Nanobody substitutions against a bacterial plasmid stabilization protein

The target was a bacterial plasmid stabilization protein.

Target sequence: MSYRIELRPAAVRALKKIDHQDRDRIRGAIALLGENPRPPGAKALQGRDGLRVRVGNYRIIYTIDDDVLVIAVVTLGHRRDVYGR

Starting nanobody (VHH) sequence: QVQLQESGGGLVQPGGSLRLSCAASGFTSNLFRMSWVRQAPGEGREWVSGIDWAISVPDYADSVKGRFTIARDNVKNTLYLLMDSLKSDDTAVYYCAKFPFGGSVSDIDGADSWGQGTQVTVSS

Backbone model:
Amino acid sequence: MSYRIELRPAAVRALKKIDHQDRDRIRGAIALLGENPRPPGAKALQGRDGLRVRVGNYRIIYTIDDDVLVIAVVTLGHRRDVYGR
Amino acid sequence: QVQLQESGGGLVQPGGSLRLSCAASGFTSNLFRMSWVRQAPGEGREWVSGIDWAISVPDYADSVKGRFTIARDNVKNTLYLLMDSLKSDDTAVYYCAKFPFGGSVSDIDGADSWGQGTQVTVSS
């Protein structure tokens, strides 16, 4: 089952700032979410809808809509940062 | 189906400029990469430049950095390569190609689609 992936504006802005090597790795991880929206490393967010998954020193915040088979990548950032960019 | 058609190649003198276009159709999403890849006579294919379609972040091979500019027009679904300060070493068939979103921007294996190519000849 394959999900359509959306990048929200904050995720696009964050990806633009990340160096080439980390961006390639993050793009690969995002693509894999379309094939498996809930990989073993994904963790539910506390008190809100959505999940997070780690890629190197970054984490990806995303939501899953199983009714329409859509994953929205909401934001991403360095894992020590908790900003919503 | 995705279809890609290059144009804009030709014969130019060293130091000259060309603009290549790649008209694309059949996109079903914007999560993919596109690249320009060239092949000189007797050589393998060489990645020249690539761009994340959704993010619009370009990248370039060292051999063309500062001389070539990749751009995309999301309204016309067209990829461009603006080539300045052309050298004889730039002589090649130039292809546009579409790749899955994941992977390295410079990886030329695993293309979804290739264009037919357009010849660029830099000759005095």
């Amino acid at each position: 089952m394959s999900y359509r992936i959306e990048l929200r504006p904050a995720a696009v802005r964050a990806l633009k700032k990340i160096d080439h090597q980390d961006r390639d790795r993050i793009r690969g991880a995002i693509a894999l979410l379309g094939e498996n929206p809930r990989p073993p490393g994904a963790k539910a967010l506390q008190g809100r809808d959505g999940l997070r998954v780690r890629v190197g020193n970054y984490r990806i915040i995303y939501t899953i809509d199983d009714d329409v088979l859509v994953i929205a990548v909401v934001t991403l950032g360095h894992r020590r940062d908790v900003y919503g960019r | 189906q995705v279809q890609l058609q290059e144009s804009g190649g030709g014969l130019v003198q060293p130091g000259g400029s060309l603009r290549l276009s790649c008209a694309a159709s059949g996109f079903t999403s914007n999560l993919f990469r596109m690249s320009w890849v060239r092949q000189a006579p007797g050589e393998g294919r060489e990645w020249v430049s690539g761009i994340d379609w959704a993010i619009s972040v370009p990248d370039y091979a060292d051999s063309v950095k500062g001389r070539f500019t990749i751009a995309r027009d999301n309204v016309k679904n067209t990829l461009y390569l603006l080539m300045d300060s052309l050298k004889s070493d730039d002589t090649a068939v130039y292809y546009c190609a579409k790749f899955p979103f994941g992977g390295s921007v410079s990886d030329i294996d695993g293309a979804d689609s290739w264009g037919q190519g357009t010849q660029v000849t830099v000759s005095s």

Every structure and outcome described here came from a computed prediction of the interface, and none was measured at the bench.

The first candidate carried F101E in the binder's CDR3 loop, and predicted affinity fell relative to the starting design. Phe101 had rested against the target's Arg27 and Ile30, with a backbone hydrogen bond to Arg27. Glutamate formed a salt bridge with Arg27 but lost that hydrogen bond and the Ile30 contact. The binder also shifted, gaining CDR1 hydrogen bonds to the target backbone at Ile5 and Leu7 while CDR2 lost contacts with target Lys16 and His20. The gains apparently did not cover the losses, and the starting design remained the template, the best design so far.

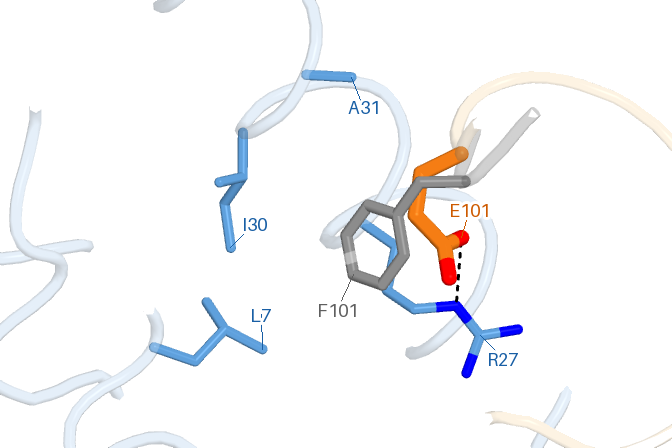
F101E near target Leu7, Arg27, Ile30 and Ala31, with the old side chain gray, the new one orange and target residues blue. Here and below, any dashes link polar atoms that lie close in one sampled model; the text counts only contacts that most of the models share.

The second candidate combined V57E in CDR2 with G102Y, G103L and S104N in CDR3, and came out far behind in the prediction. Binder Val57 had leaned on target Lys16, both glycines had grazed target Arg27, and Ser104 had no steady partner. No reliable pose emerged. Larger side chains may have crowded the target helix, but no single substitution could be blamed.

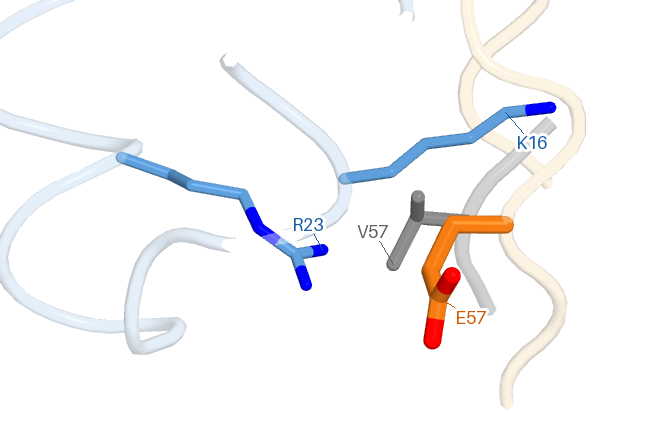
V57E beside target Lys16 and Arg23.

With R33I in CDR1, predicted affinity rose. The binder's Arg33 had lain against the target's Arg27, placing two positive charges close together. Isoleucine kept the packing without the charge, so relief of repulsion was the likely explanation. This candidate became the template.

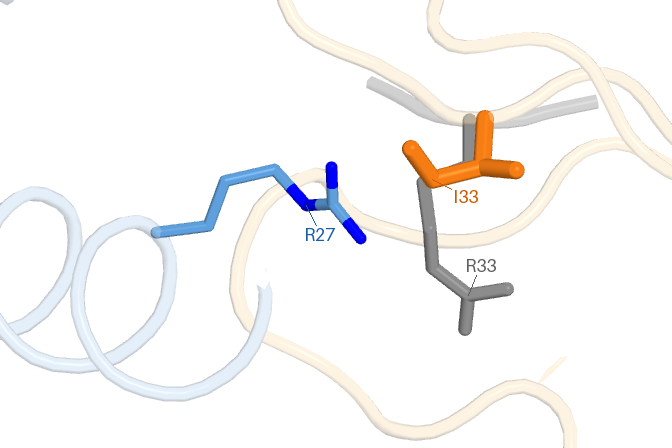
R33I beside target Arg27.

Together, L31S, I55F, P58Y and F101W were predicted to be strongly deleterious. In CDR1, Leu31 had covered Ile5 and Leu7 on a target strand, and the small, polar serine held neither. In CDR2, Ile55 had met target Val12, Leu15 and Lys16, whereas Phe55 met Glu6, Leu7 and Val12 in a shifted pose. Binder Trp101 lay against target Arg27, Ile30 and Ala31. Target Arg23 gained a backbone hydrogen bond with binder Tyr58 and a salt bridge with binder Asp59, which seemingly could not offset the disrupted hydrophobic packing.

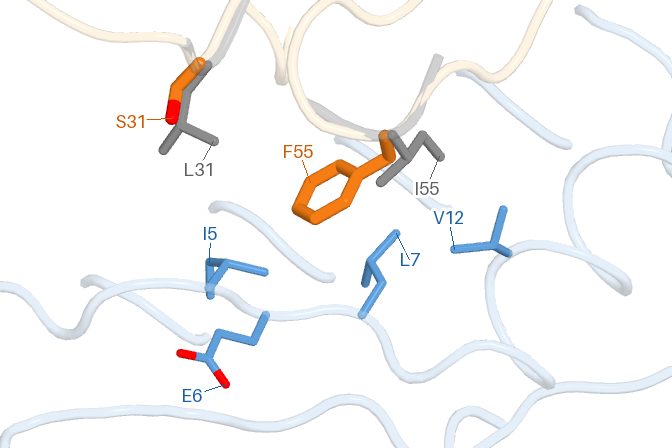
I55F and L31S near target Ile5, Glu6, Leu7 and Val12, with the old binder laid onto the new pose.

The next candidate carried I55L, V57I, D59G and G102D, and predicted affinity fell steeply. In the template, Ile55, Val57 and Asp59 had between them covered target Val12, Leu15, Lys16 and His20, while Gly102 sat close to the helix bearing target Arg27. The candidate could not be placed with confidence, so its contacts offered no explanation.

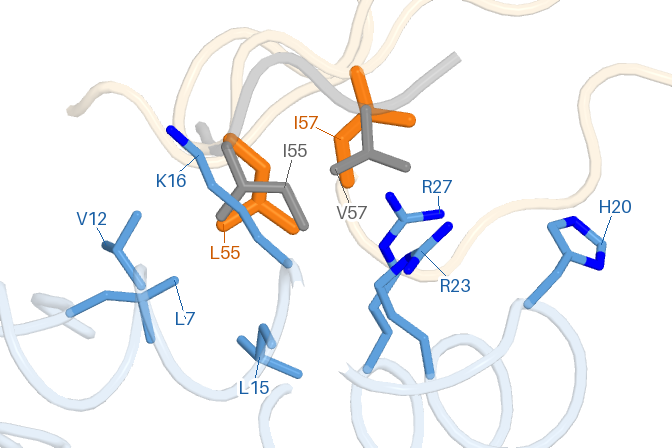
I55L and V57I among target Leu7, Val12, Leu15, Lys16, His20, Arg23 and Arg27.

L31I, I55M, D59S and F101D, made together, came out far behind in the prediction. All four original residues had touched the target, and no dependable pose remained. Aspartate was plausibly a poor replacement for a ring that had lain against the target's nonpolar Leu7 and Ile30, though its effect was not isolated.

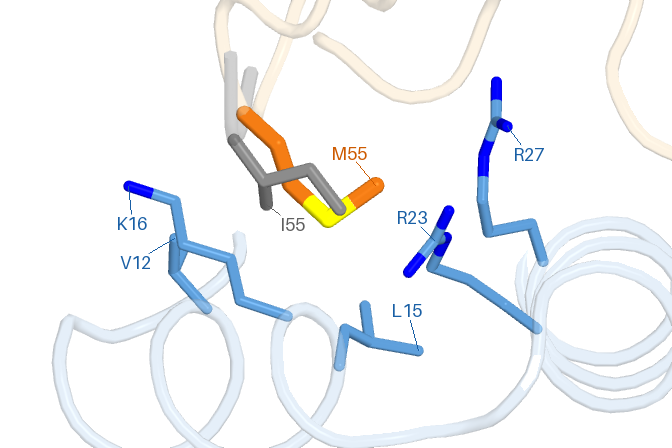
I55M near target Val12, Leu15, Lys16, Arg23 and Arg27.

A candidate with L31Y, I55F and V57D showed a large fall in predicted affinity. It put rings where aliphatic side chains had fitted the target's Ile5, Leu7, Val12 and Leu15, and an acid where valine had met target Lys16. Opposite charges might have paired there, but the modelled complex was too uncertain to show it.

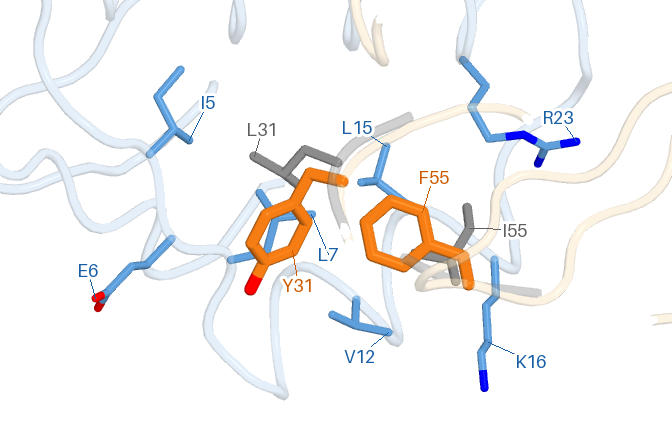
I55F and L31Y laid onto the earlier design's pose, near target Ile5, Glu6, Leu7, Val12, Leu15, Lys16 and Arg23.

The combination of L31I, I55S, D59T and F101Q was predicted to be severely deleterious, and it gave no trustworthy pose. Binder Ile55 and Phe101 had supplied much of the nonpolar contact with the target's helices. Making both polar probably weakened that packing, although the changes facing the target strand and His20 could also have contributed.

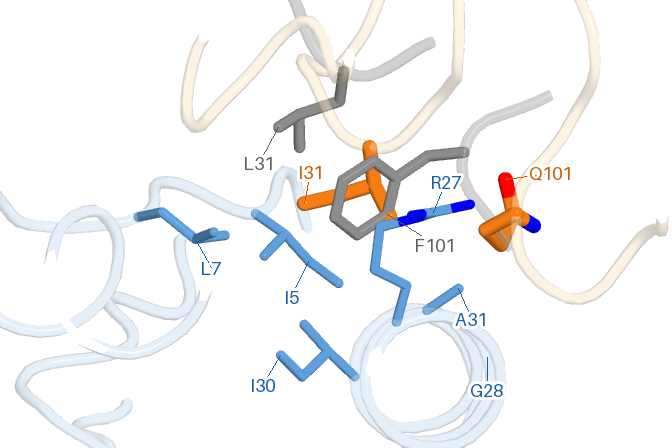
L31I and F101Q near target Ile5, Leu7, Arg27, Gly28, Ile30 and Ala31.

When I33D, D59G and F101M were combined, predicted affinity dropped sharply. Binder Ile33 had touched target Arg27, so aspartate offered a complementary charge. However, the candidate also gave up the side chain facing target His20 and the ring against target Leu7 and Ile30. Without a credible pose, the worth of an acid at binder position 33 stayed unknown.

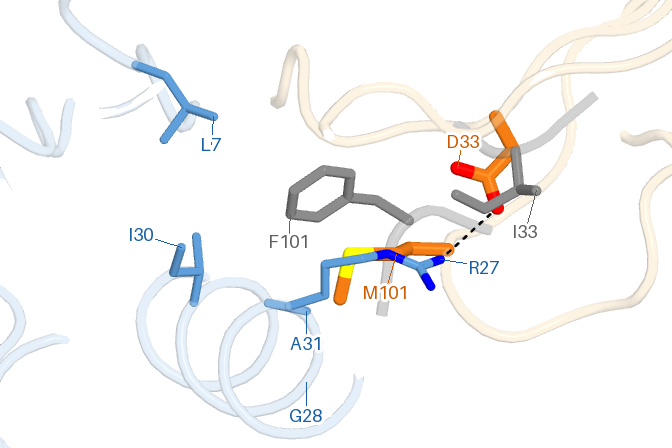
F101M and I33D near target Leu7, Arg27, Gly28, Ile30 and Ala31.

Another candidate introduced L31W, D52W, A54F and F101Y, and it trailed the template by a wide margin in the prediction. Asp52 in CDR2 had formed a salt bridge with target Arg27, which tryptophan could not replace, and binder Ala54 had only brushed target Leu7 and Val12. The lost charge and added bulk were both plausible causes, but there was no reliable structure to distinguish them.

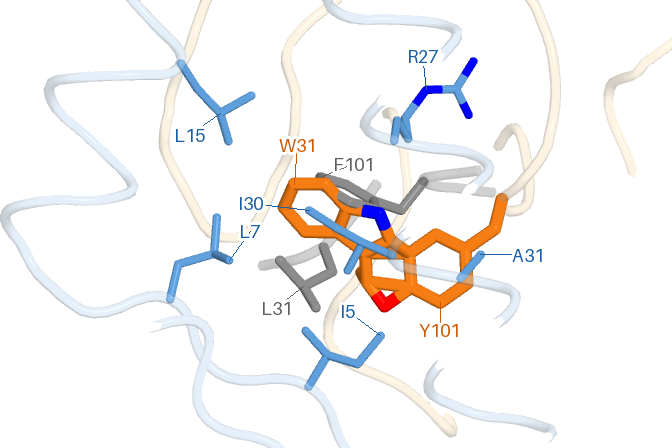
L31W and F101Y near target Ile5, Leu7, Leu15, Arg27, Ile30 and Ala31.

On its own, L31Y was predicted to be deleterious. Tyrosine kept leucine's contacts with target Ile5 and Leu7 and added a hydrogen bond to the Leu7 backbone, so the contacts did not explain the decline. Leucine's shape may simply have suited this nonpolar patch better.

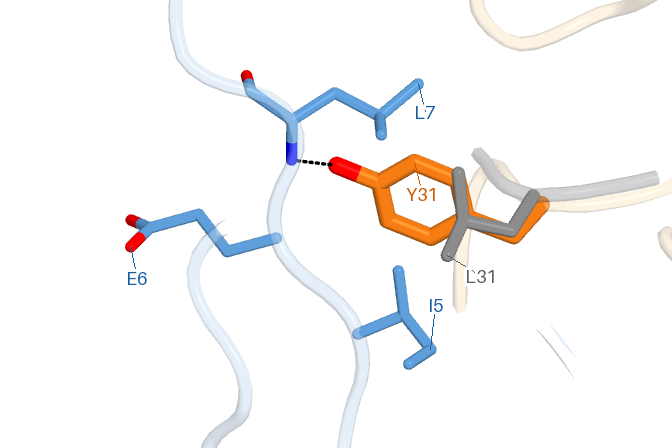
L31Y beside target Ile5, Glu6 and Leu7.

The single substitution F101L made predicted affinity fall steeply. Phenylalanine had spanned target Leu7, Arg27 and Ile30, and with leucine the binder found no convincing placement. Hydrophobicity alone therefore seemed insufficient, and a broad, flat ring probably mattered. Even glutamate had cost less in the starting design, perhaps because it could pair with target Arg27 in a different pose.

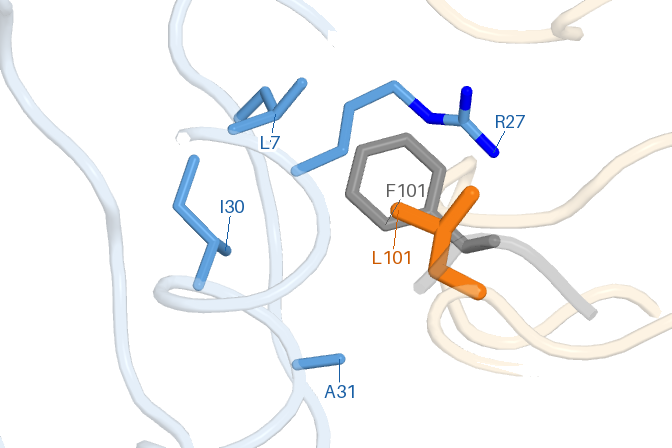
F101L near target Leu7, Arg27, Ile30 and Ala31.

With L31I, P58Y and D59Y, the candidate came out behind in the prediction. Binder Ile31 still met target Ile5 and Leu7, Tyr58 found no steady partner, and Tyr59 stayed against target His20 while hydrogen bonding to Arg23. Binder Gly103 gained a backbone hydrogen bond to target Arg27, but binder Ile55 lost target Lys16. As with L31Y, extra hydrogen bonds did not ensure a better result.

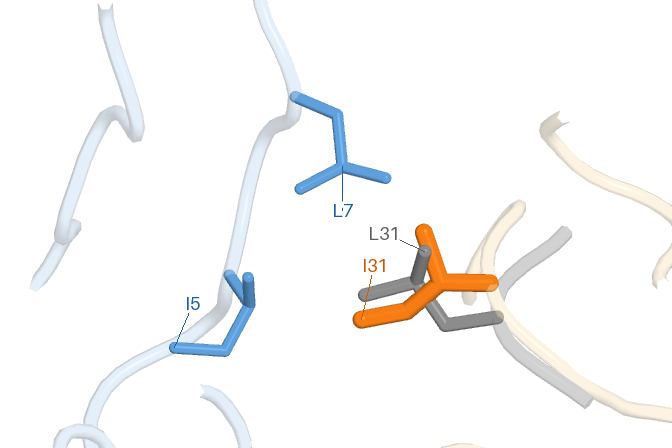
L31I beside target Ile5 and Leu7.

P58A in CDR2 was predicted to be roughly neutral. Neither proline nor alanine made lasting contact with the target, which fitted a position contributing little directly to the interface. The template remained the starting design plus R33I.

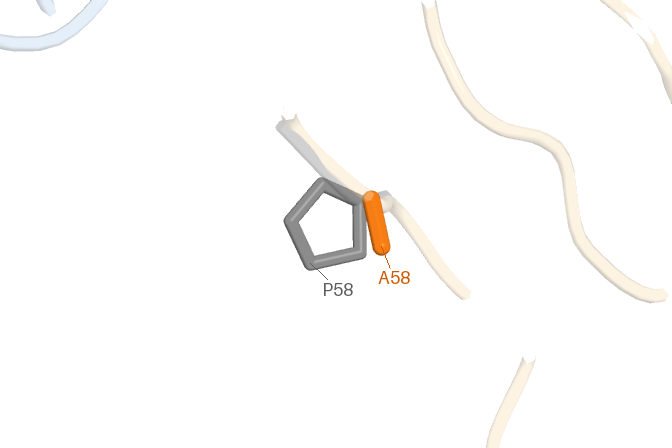
P58A, with no target residue close enough to be drawn.

The next candidate carried V57L, F101W, G102F and D107N, and predicted affinity rose. Binder Trp101 kept phenylalanine's contacts with target Leu7, Arg27 and Ile30, including the backbone hydrogen bond, and also reached Leu15. Binder Phe102 pressed against target Arg27, Gly28 and Ala31, which glycine had only skimmed. Binder position 57 exchanged target Lys16 for Arg23, while position 107 had no steady contact before or after.

Elsewhere, binder Ile55 and Gly103 gained backbone hydrogen bonds to target Lys16 and Asp24 respectively, while binder Leu31 and Ile33 lost their packing on target Leu7 and Arg27. The larger rings may have covered the nonpolar surface more fully, though no substitution was isolated, and F101W had earlier appeared in a much poorer combination. All four passed into the new template.

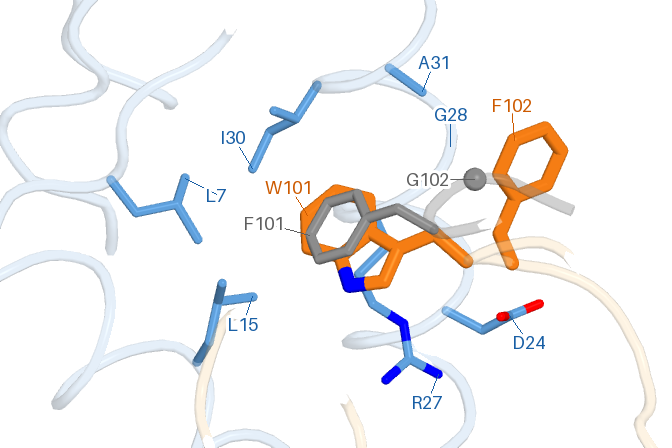
F101W and G102F among target Leu7, Leu15, Asp24, Arg27, Gly28, Ile30 and Ala31.

S56D, together with the reversions L57V and F102G, came out ahead in the prediction. Binder Val57 returned to target Lys16, Leu31 regained target Leu7, and Asp59 hydrogen bonded to target His20. The packing of binder Phe102 and the recently gained backbone hydrogen bonds disappeared, so they were evidently dispensable. Binder Asp56, like the serine before it, had no steady partner, although its charge might have suited this basic face of the target from a distance. The three effects could not be separated, and this candidate became the template.

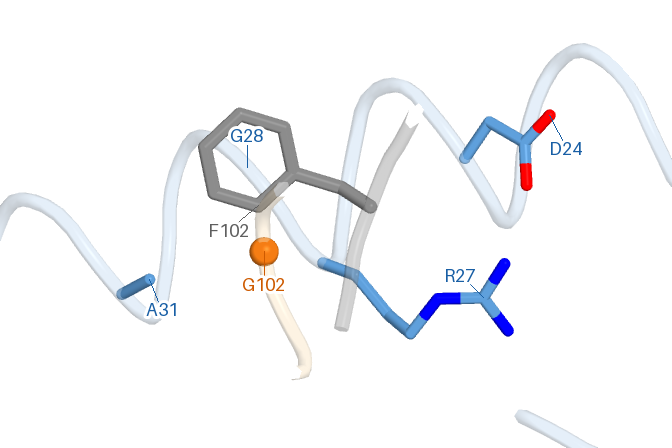
F102G near target Asp24, Arg27, Gly28 and Ala31.

L31F, I33L and G102A were jointly predicted to be deleterious. Binder Phe31 kept target Ile5 and Leu7, Leu33 moved into fuller contact with target Arg27, and Ala102 touched the target only lightly. Binder Gly103 gained a backbone hydrogen bond to that same arginine. However, binder Ile55 lost target Lys16 and Trp101 lost target Leu15, suggesting that the substitutions had loosened the fit elsewhere.

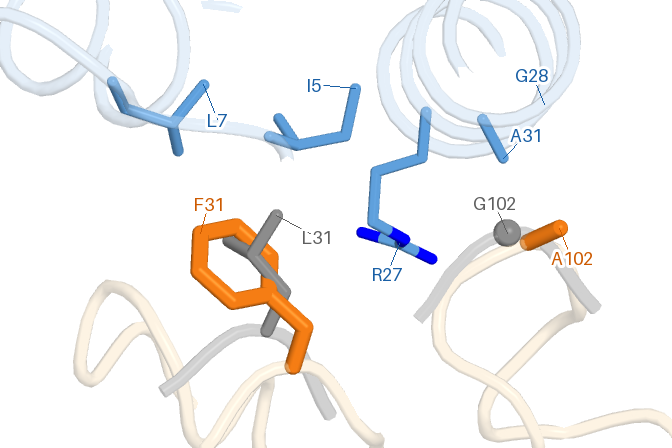
L31F and G102A near target Ile5, Leu7, Arg27, Gly28 and Ala31.

With D52Y, A54I, I55F and D59H, all in CDR2, predicted affinity fell a long way. The candidate removed the acids that had engaged target Arg27 and His20 and enlarged two side chains near target Val12. Poorer charge matching or crowding could have been responsible, but its placement was too uncertain to tell.

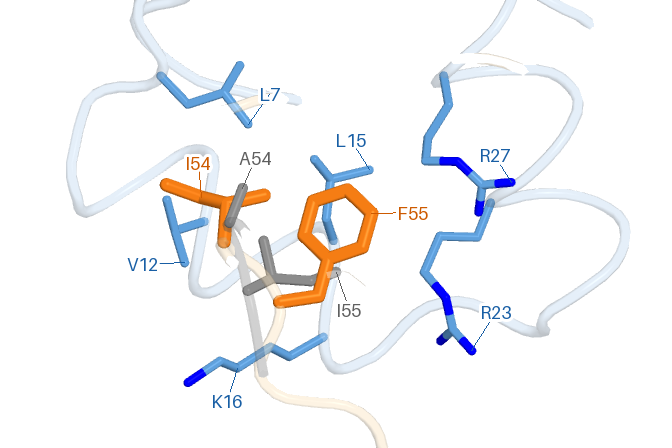
I55F and A54I near target Leu7, Val12, Leu15, Lys16, Arg23 and Arg27.

A candidate bearing L31F, V57E and D59P came out far behind in the prediction and had no reliable pose. The original residues had contacted the target's strand, Lys16 and His20 respectively. Proline could not reproduce aspartate's hydrogen bond and may have distorted the binder's backbone. Once again, an acid facing target Lys16 did not rescue a combination.

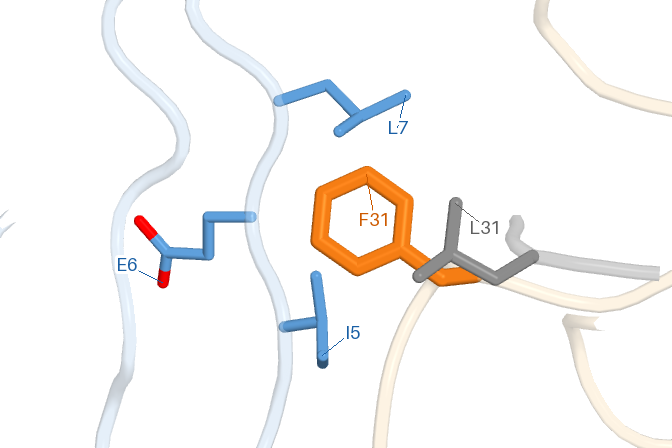
L31F beside target Ile5, Glu6 and Leu7.

The best design overall was the template produced by S56D, L57V and F102G. It differed from the start by R33I, S56D, F101W and D107N, came out far ahead of it in the prediction, and had a confidently modelled interface.

Final sequence: QVQLQESGGGLVQPGGSLRLSCAASGFTSNLFIMSWVRQAPGEGREWVSGIDWAIDVPDYADSVKGRFTIARDNVKNTLYLLMDSLKSDDTAVYYCAKFPWGGSVSNIDGADSWGQGTQVTVSS

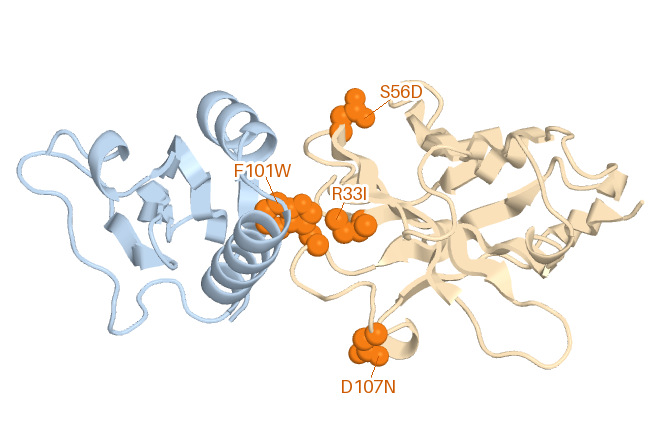
The whole final complex, with the target pale blue, the binder pale orange and side chains that differ from the start as orange spheres.

The predictions favored a binder that covered this target's nonpolar patches and complemented its positive charge. Binder Leu31 lay on target Ile5 and Leu7, Ile55 on target Val12, Leu15 and Lys16, and Val57 on target Lys16, all using medium-sized aliphatic side chains. Binder position 101 did best with a large aromatic ring, and tryptophan there spanned target Leu7, Leu15, Arg27 and Ile30. Two binder acids completed the interface, with Asp52 forming a salt bridge to target Arg27 and Asp59 a hydrogen bond to target His20.

Single substitutions gave the clearest predicted preferences on the binder: isoleucine over a positive arginine at 33, leucine over tyrosine at 31, and a ring over leucine or glutamate at 101. Position 58 tolerated alanine, and glycine sufficed at 102. With less certainty, because the evidence came from combinations, the predictions argued against rings at 52 or 55, acids at 57, and replacing Asp59.